Biochemist: How does a small helical binder grip a surface that mixes exposed backbone and nonpolar side chains with charges of both signs? That is the problem posed by this Activator of Hsp90 ATPase homologue 1/2-like C-terminal domain-containing protein, from a Thermoplasmata archaeon.

The target sequence is MEVITIVQEIELAGSPSTVYEAYMDGAQHAEFTGMPAESDPREGGKMMAGGGYIHGTYTELVPGKRIVQTWHAADFPEGQDSRLELELEPTGTGTLLRMTHSGVPEDIRDEIDEGWKRHYWNLLARYLAGDVGN

The starting minibinder, 89 residues long, is SRKAEAKADVEQAIKEAEALVAELAKLNPKKAEEFKAELEEDKKKFRDYLNDPNAELEDFNLLFLALPVLKTAIKRQIAVDRGEDPSSQ

Structural biologist: Mainly with its third helix, assisted by its first. Every structure and outcome here is a computer prediction rather than a laboratory measurement. We compare each variant with the reference, the best design so far.

Biochemist: Take three substitutions in the binder's third helix: asparagine 61 to aspartate, leucine 65 to asparagine and lysine 75 to arginine. Harmful or helpful to the complex?

Structural biologist: Very harmful, by prediction. In the reference, Asn61 hydrogen-bonds to the target's Gly34 backbone, Leu65 rests against its Met35, Gly50 and Tyr53, and Lys75 pairs with its Glu111. The variant has no reliable placement, and we can't apportion the blame.

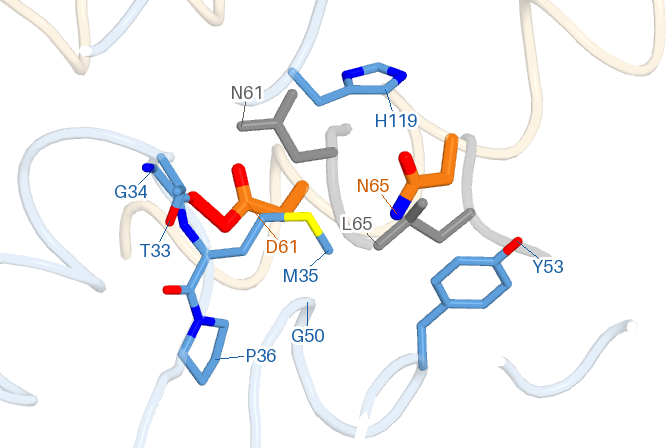
Binder positions 61 and 65 changing to aspartate and asparagine near target Gly34, Met35 and Tyr53, with old side chains gray, new ones orange and target residues blue. These views use one predicted model apiece and draw its polar contacts as dashes; the discussion ignores those that don't recur across predictions.

Biochemist: Is weaker binding predicted for arginine 76 to lysine?

Structural biologist: Yes, much weaker binding is predicted. On the third helix, Arg76 both hydrogen-bonds to the target's Asp75 backbone and forms a salt bridge with its Asp107. Lysine keeps the charge, yet the pose becomes uncertain, suggesting that arginine's reach and multiple hydrogen-bond donors matter.

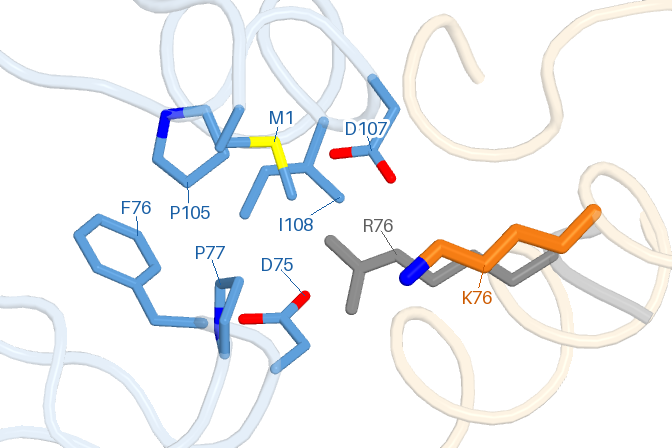
Arginine 76 to lysine, near target Asp75 and Asp107.

Biochemist: If we change serine 1 to aspartate, glutamate 5 to aspartate and arginine 76 to histidine, do we lose predicted affinity?

Structural biologist: Yes, predicted affinity falls sharply, and no clear pose emerges. Ser1 only grazes the target's Asn134, but Glu5, on the first helix, pairs with its Arg126. Shortening that acid may hurt, as may giving up Arg76; the effects aren't separable.

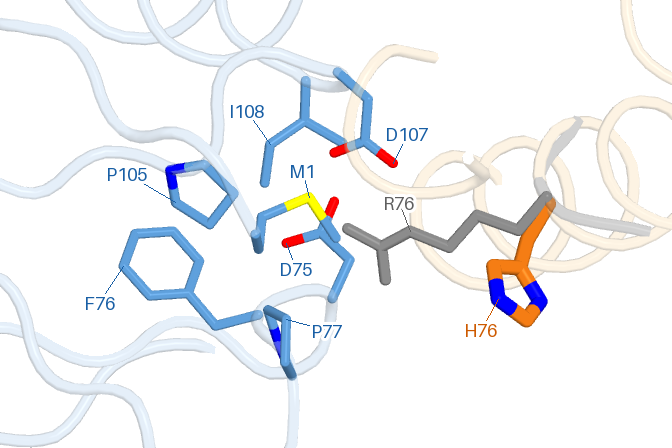
Arginine 76 to histidine, overlaid on the reference pose near target Asp75 and Asp107.

Biochemist: What do aspartate 9 to glutamate, arginine 76 to lysine and serine 87 to glutamate do to the complex?

Structural biologist: They are predicted to harm it badly, leaving its arrangement unresolved. In the reference, Asp9 on the first helix pairs with target Arg118, and Ser87 in the tail touches target Met1 and Glu106. Lys76 is very damaging alone, so we learn little about the other two.

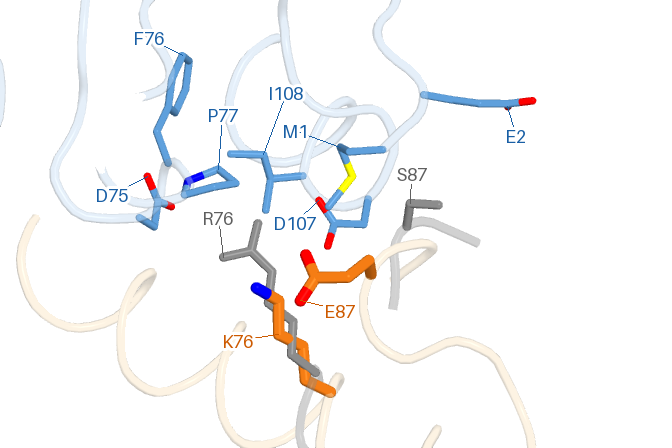
Arginine 76 to lysine and serine 87 to glutamate, near target Met1, Asp75 and Asp107.

Biochemist: Is the leucine 62 to phenylalanine variant expected to bind less well?

Structural biologist: Yes, it is expected to bind far less well. Leu62, on the third helix, lies against the target's Pro36. Phenylalanine is also nonpolar but yields no dependable pose, perhaps because its rigid ring is too bulky there.

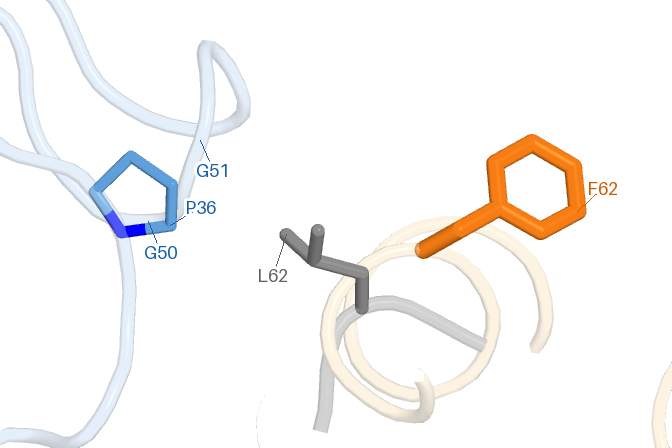
Leucine 62 to phenylalanine, overlaid on the reference pose near target Pro36, Gly50 and Gly51.

Biochemist: Do we lose computed affinity with phenylalanine 64 to tryptophan, arginine 76 to phenylalanine and glutamine 89 to lysine?

Structural biologist: Yes, computed affinity drops steeply, with no settled pose. In the reference, Phe64 meets the target's His119, and the terminal Gln89 brushes its Asp107. Phenylalanine can't make Arg76's polar contacts, which may be enough to explain the loss, though nothing here isolates it.

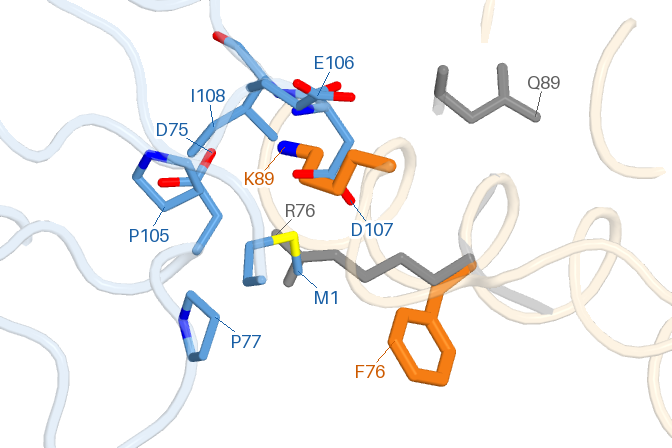
Arginine 76 to phenylalanine and glutamine 89 to lysine, overlaid on the reference pose near target Asp75 and Asp107.

Biochemist: Is lysine 75 to tyrosine helpful or harmful?

Structural biologist: Very harmful in the prediction, which can no longer place the binder with confidence. Neutral tyrosine can't replace the salt bridge to target Glu111, so positive charge probably matters here.

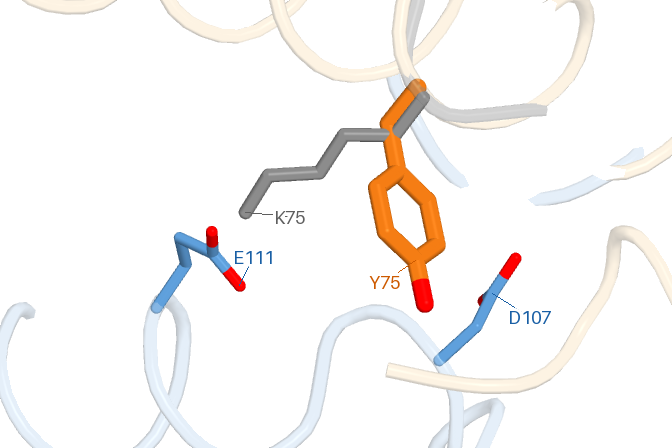
Lysine 75 to tyrosine, overlaid on the reference pose near target Asp107 and Glu111.

Biochemist: Is weaker binding expected with leucine 57 to glutamine, also in the third helix?

Structural biologist: Yes, the modelled binding is much weaker, and the pose is in doubt. Leu57 has no consistent target contact, so the interface doesn't explain this. It might support the binder's own fold.

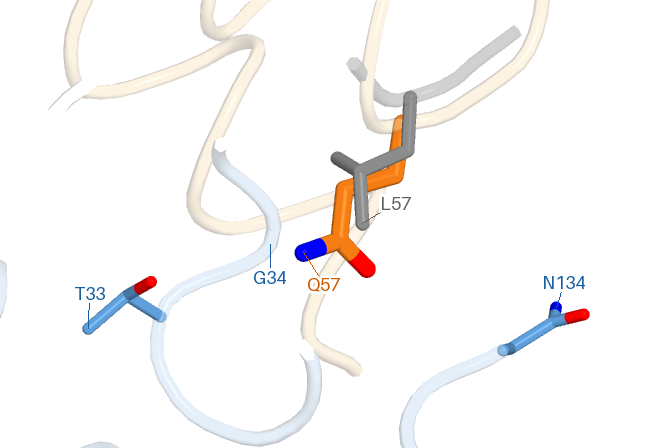
Leucine 57 to glutamine, with target Thr33, Gly34 and Asn134.

Biochemist: Does arginine 2 to tyrosine, in the first helix, cost predicted affinity?

Structural biologist: Yes, predicted affinity falls. Arg2 hydrogen-bonds to the target's Phe32 backbone, despite sitting near its like-charged Arg126. Tyrosine instead hydrogen-bonds to target Arg126 and the Asp131 backbone, and lies along the target's tail. The original backbone bond may be worth more than those new contacts.

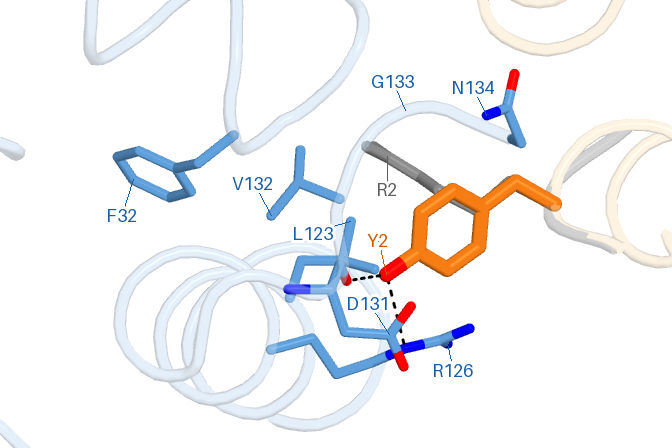
Arginine 2 to tyrosine, among target Phe32, Arg126 and Asp131 through Asn134.

Biochemist: Does glutamine 89 to lysine, on its own, harm or help?

Structural biologist: It is predicted to help, and this variant becomes the reference. The glancing contact with target Asp107 disappears and Lys89 finds no lasting partner, but binder Lys71 gains a salt bridge with target Glu111. Any benefit seems indirect, perhaps from extra positive charge near an acidic patch.

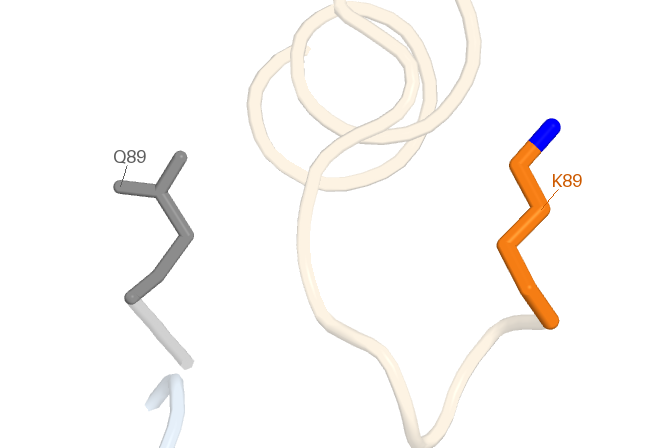
Glutamine 89 to lysine, with the old binder overlaid on the new pose and no target residue close enough to draw.

Biochemist: Against that reference, is valine 69 to serine expected to bind less well?

Structural biologist: Yes, far weaker binding is expected, with no trustworthy pose. Val69, midway along the third helix, nestles against target Tyr53 and Ala74. Serine is smaller and polar, and presumably covers that nonpolar patch poorly.

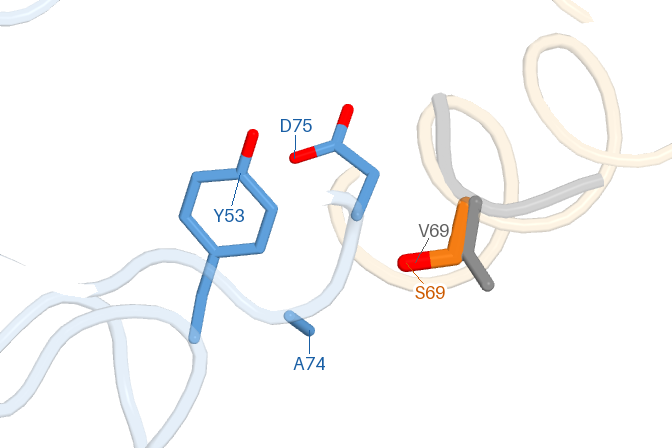
Valine 69 to serine, near target Tyr53, Ala74 and Asp75.

Biochemist: If we combine glutamate 58 to glutamine, proline 68 to leucine and valine 80 to lysine, all in the third helix, do we lose modelled affinity?

Structural biologist: No, we gain a great deal of predicted affinity, and all three enter the reference. Gln58 keeps glutamate's contact with target Pro36. Pro68 only skims target Tyr53 and Asp75, whereas Leu68 leans on target Glu111. Position 80 has no stable contact either way. Elsewhere, binder Arg2 gains a hydrogen bond to the target's Glu31 backbone and binder Pro86 meets target Asp107, while Val69 leaves target Ala74. Removing proline may steady the helix, and the added net positive charge may help, but no single substitution can take the credit.

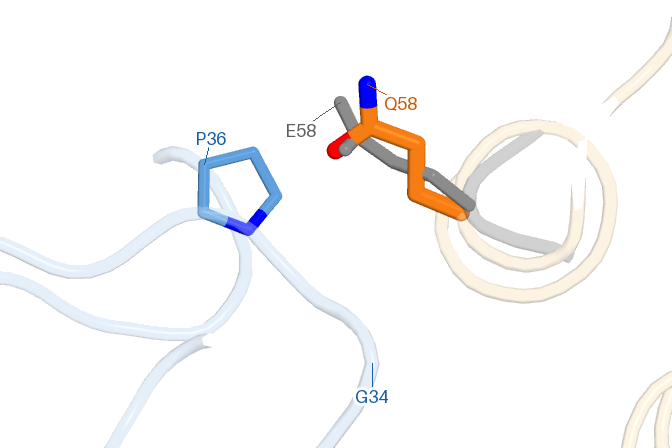
Glutamate 58 to glutamine, near target Gly34 and Pro36.

Biochemist: Is threonine 72 to isoleucine, one turn past Leu68, harmful or helpful?

Structural biologist: Helpful, as modelled, so we carry it forward. Thr72 hydrogen-bonds to target Asp75 and touches its Ile108. Isoleucine gives up the hydrogen bond but contacts both residues and reaches Glu111 too. Fuller nonpolar packing apparently outweighs the hydroxyl.

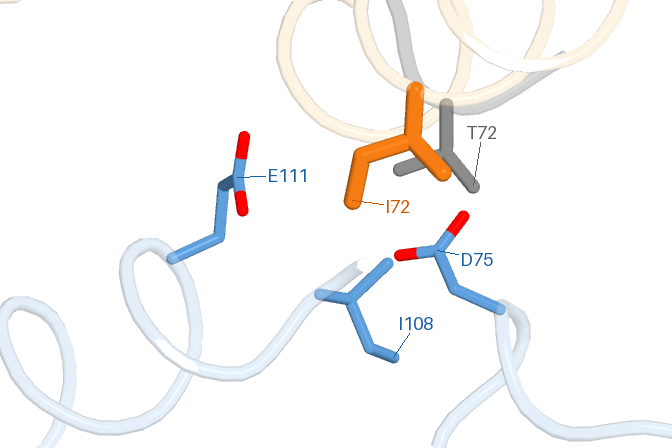
Threonine 72 to isoleucine, among target Asp75, Ile108 and Glu111.

Biochemist: Is asparagine 61 to aspartate alone predicted to bind less well?

Structural biologist: Yes, much weaker binding is predicted, and the placement turns unreliable. Asn61 touches target Met35 and probably donates its hydrogen bond to the Gly34 carbonyl. Aspartate has nearly the same shape but can't donate, and would bring negative charge toward that oxygen.

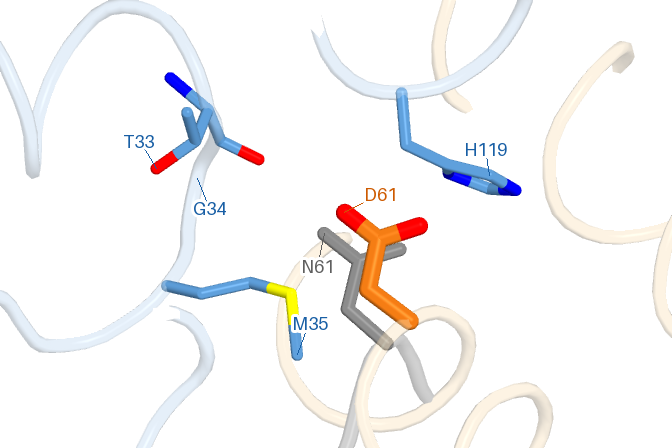
Asparagine 61 to aspartate, near target Thr33, Gly34 and Met35.

Biochemist: With glutamate 38 to lysine, in the second helix, do we lose computed affinity?

Structural biologist: No, predicted affinity is kept. Neither side chain engages the target consistently, which fits the indifference to charge reversal. The reference retains Glu38.

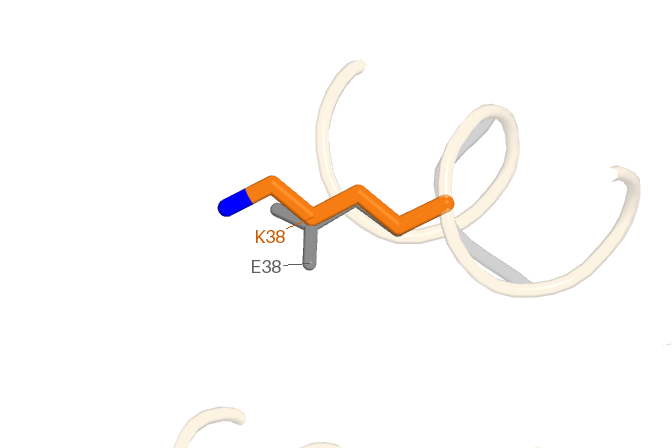
Glutamate 38 to lysine, with no target residue close enough to draw.

Biochemist: Does leucine 65 to isoleucine help or harm the complex?

Structural biologist: Neither; the prediction is roughly neutral, so leucine stays. Isoleucine keeps target Met35 and Tyr53 but loses Gly50, while binder Leu68 picks up Tyr53. The patch seems to accept either shape.

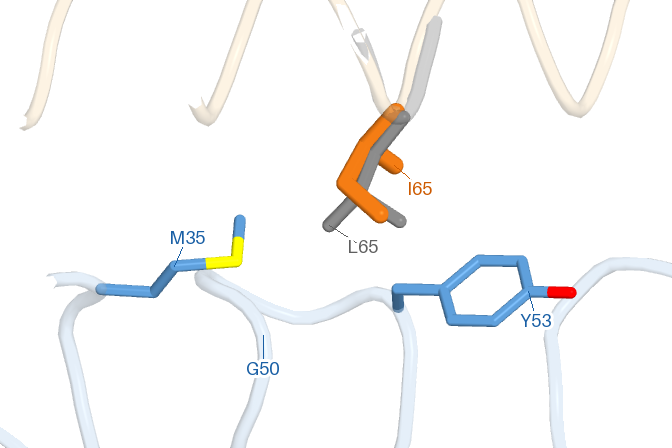
Leucine 65 to isoleucine, near target Met35, Gly50 and Tyr53.

Biochemist: Is glutamate 5 to tyrosine expected to bind less well than the reference?

Structural biologist: Yes, weaker binding is expected. Tyrosine hydrogen-bonds to the target's Arg118 backbone and lies against Arg118 and Leu123. But the salt bridge to target Arg126 goes, as does binder Arg2's bond to the target's Thr33 backbone, and the new contacts apparently don't compensate.

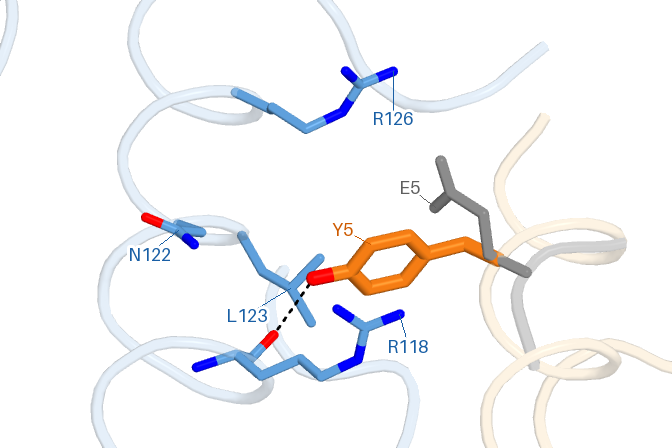
Glutamate 5 to tyrosine, near target Arg118, Leu123 and Arg126.

Biochemist: Which design comes out best overall?

Structural biologist: The one carrying Gln58, Leu68, Ile72, Lys80 and Lys89. Its modelled interface is confident, and its predicted binding is far better than the starting design's.

Its sequence is SRKAEAKADVEQAIKEAEALVAELAKLNPKKAEEFKAELEEDKKKFRDYLNDPNAELQDFNLLFLALLVLKIAIKRQIAKDRGEDPSSK

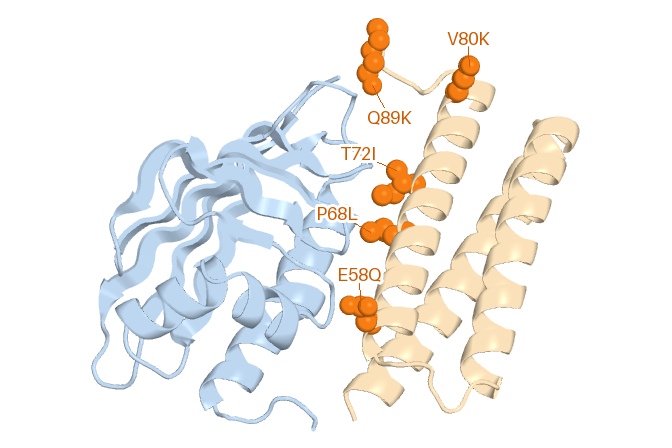
The whole final complex, with the target pale blue, the binder pale orange and side chains that differ from the start as orange spheres.

Biochemist: So what does this target want from a binder?

Structural biologist: The predictions favor a nonpolar helical face with well-matched polar anchors. That means leucine at 62 against target Pro36, leucine or isoleucine at 65 and valine at 69 around target Tyr53, and isoleucine at 72 against target Ile108. Phe64, Leu68 and Asp9 also meet the target, though none is varied alone. For anchors, they favor Arg2 and Asn61 bonding to the target's backbone, Glu5 opposite its Arg126, Lys75 opposite its Glu111, and specifically arginine at 76 to join its Asp75 and Asp107. They also favor Leu57 and Lys89, despite no persistent target contact. They argue against a ring at 62, serine at 69, an acid at 61, lysine at 76, and trading the charges at 2, 5 or 75 for tyrosine.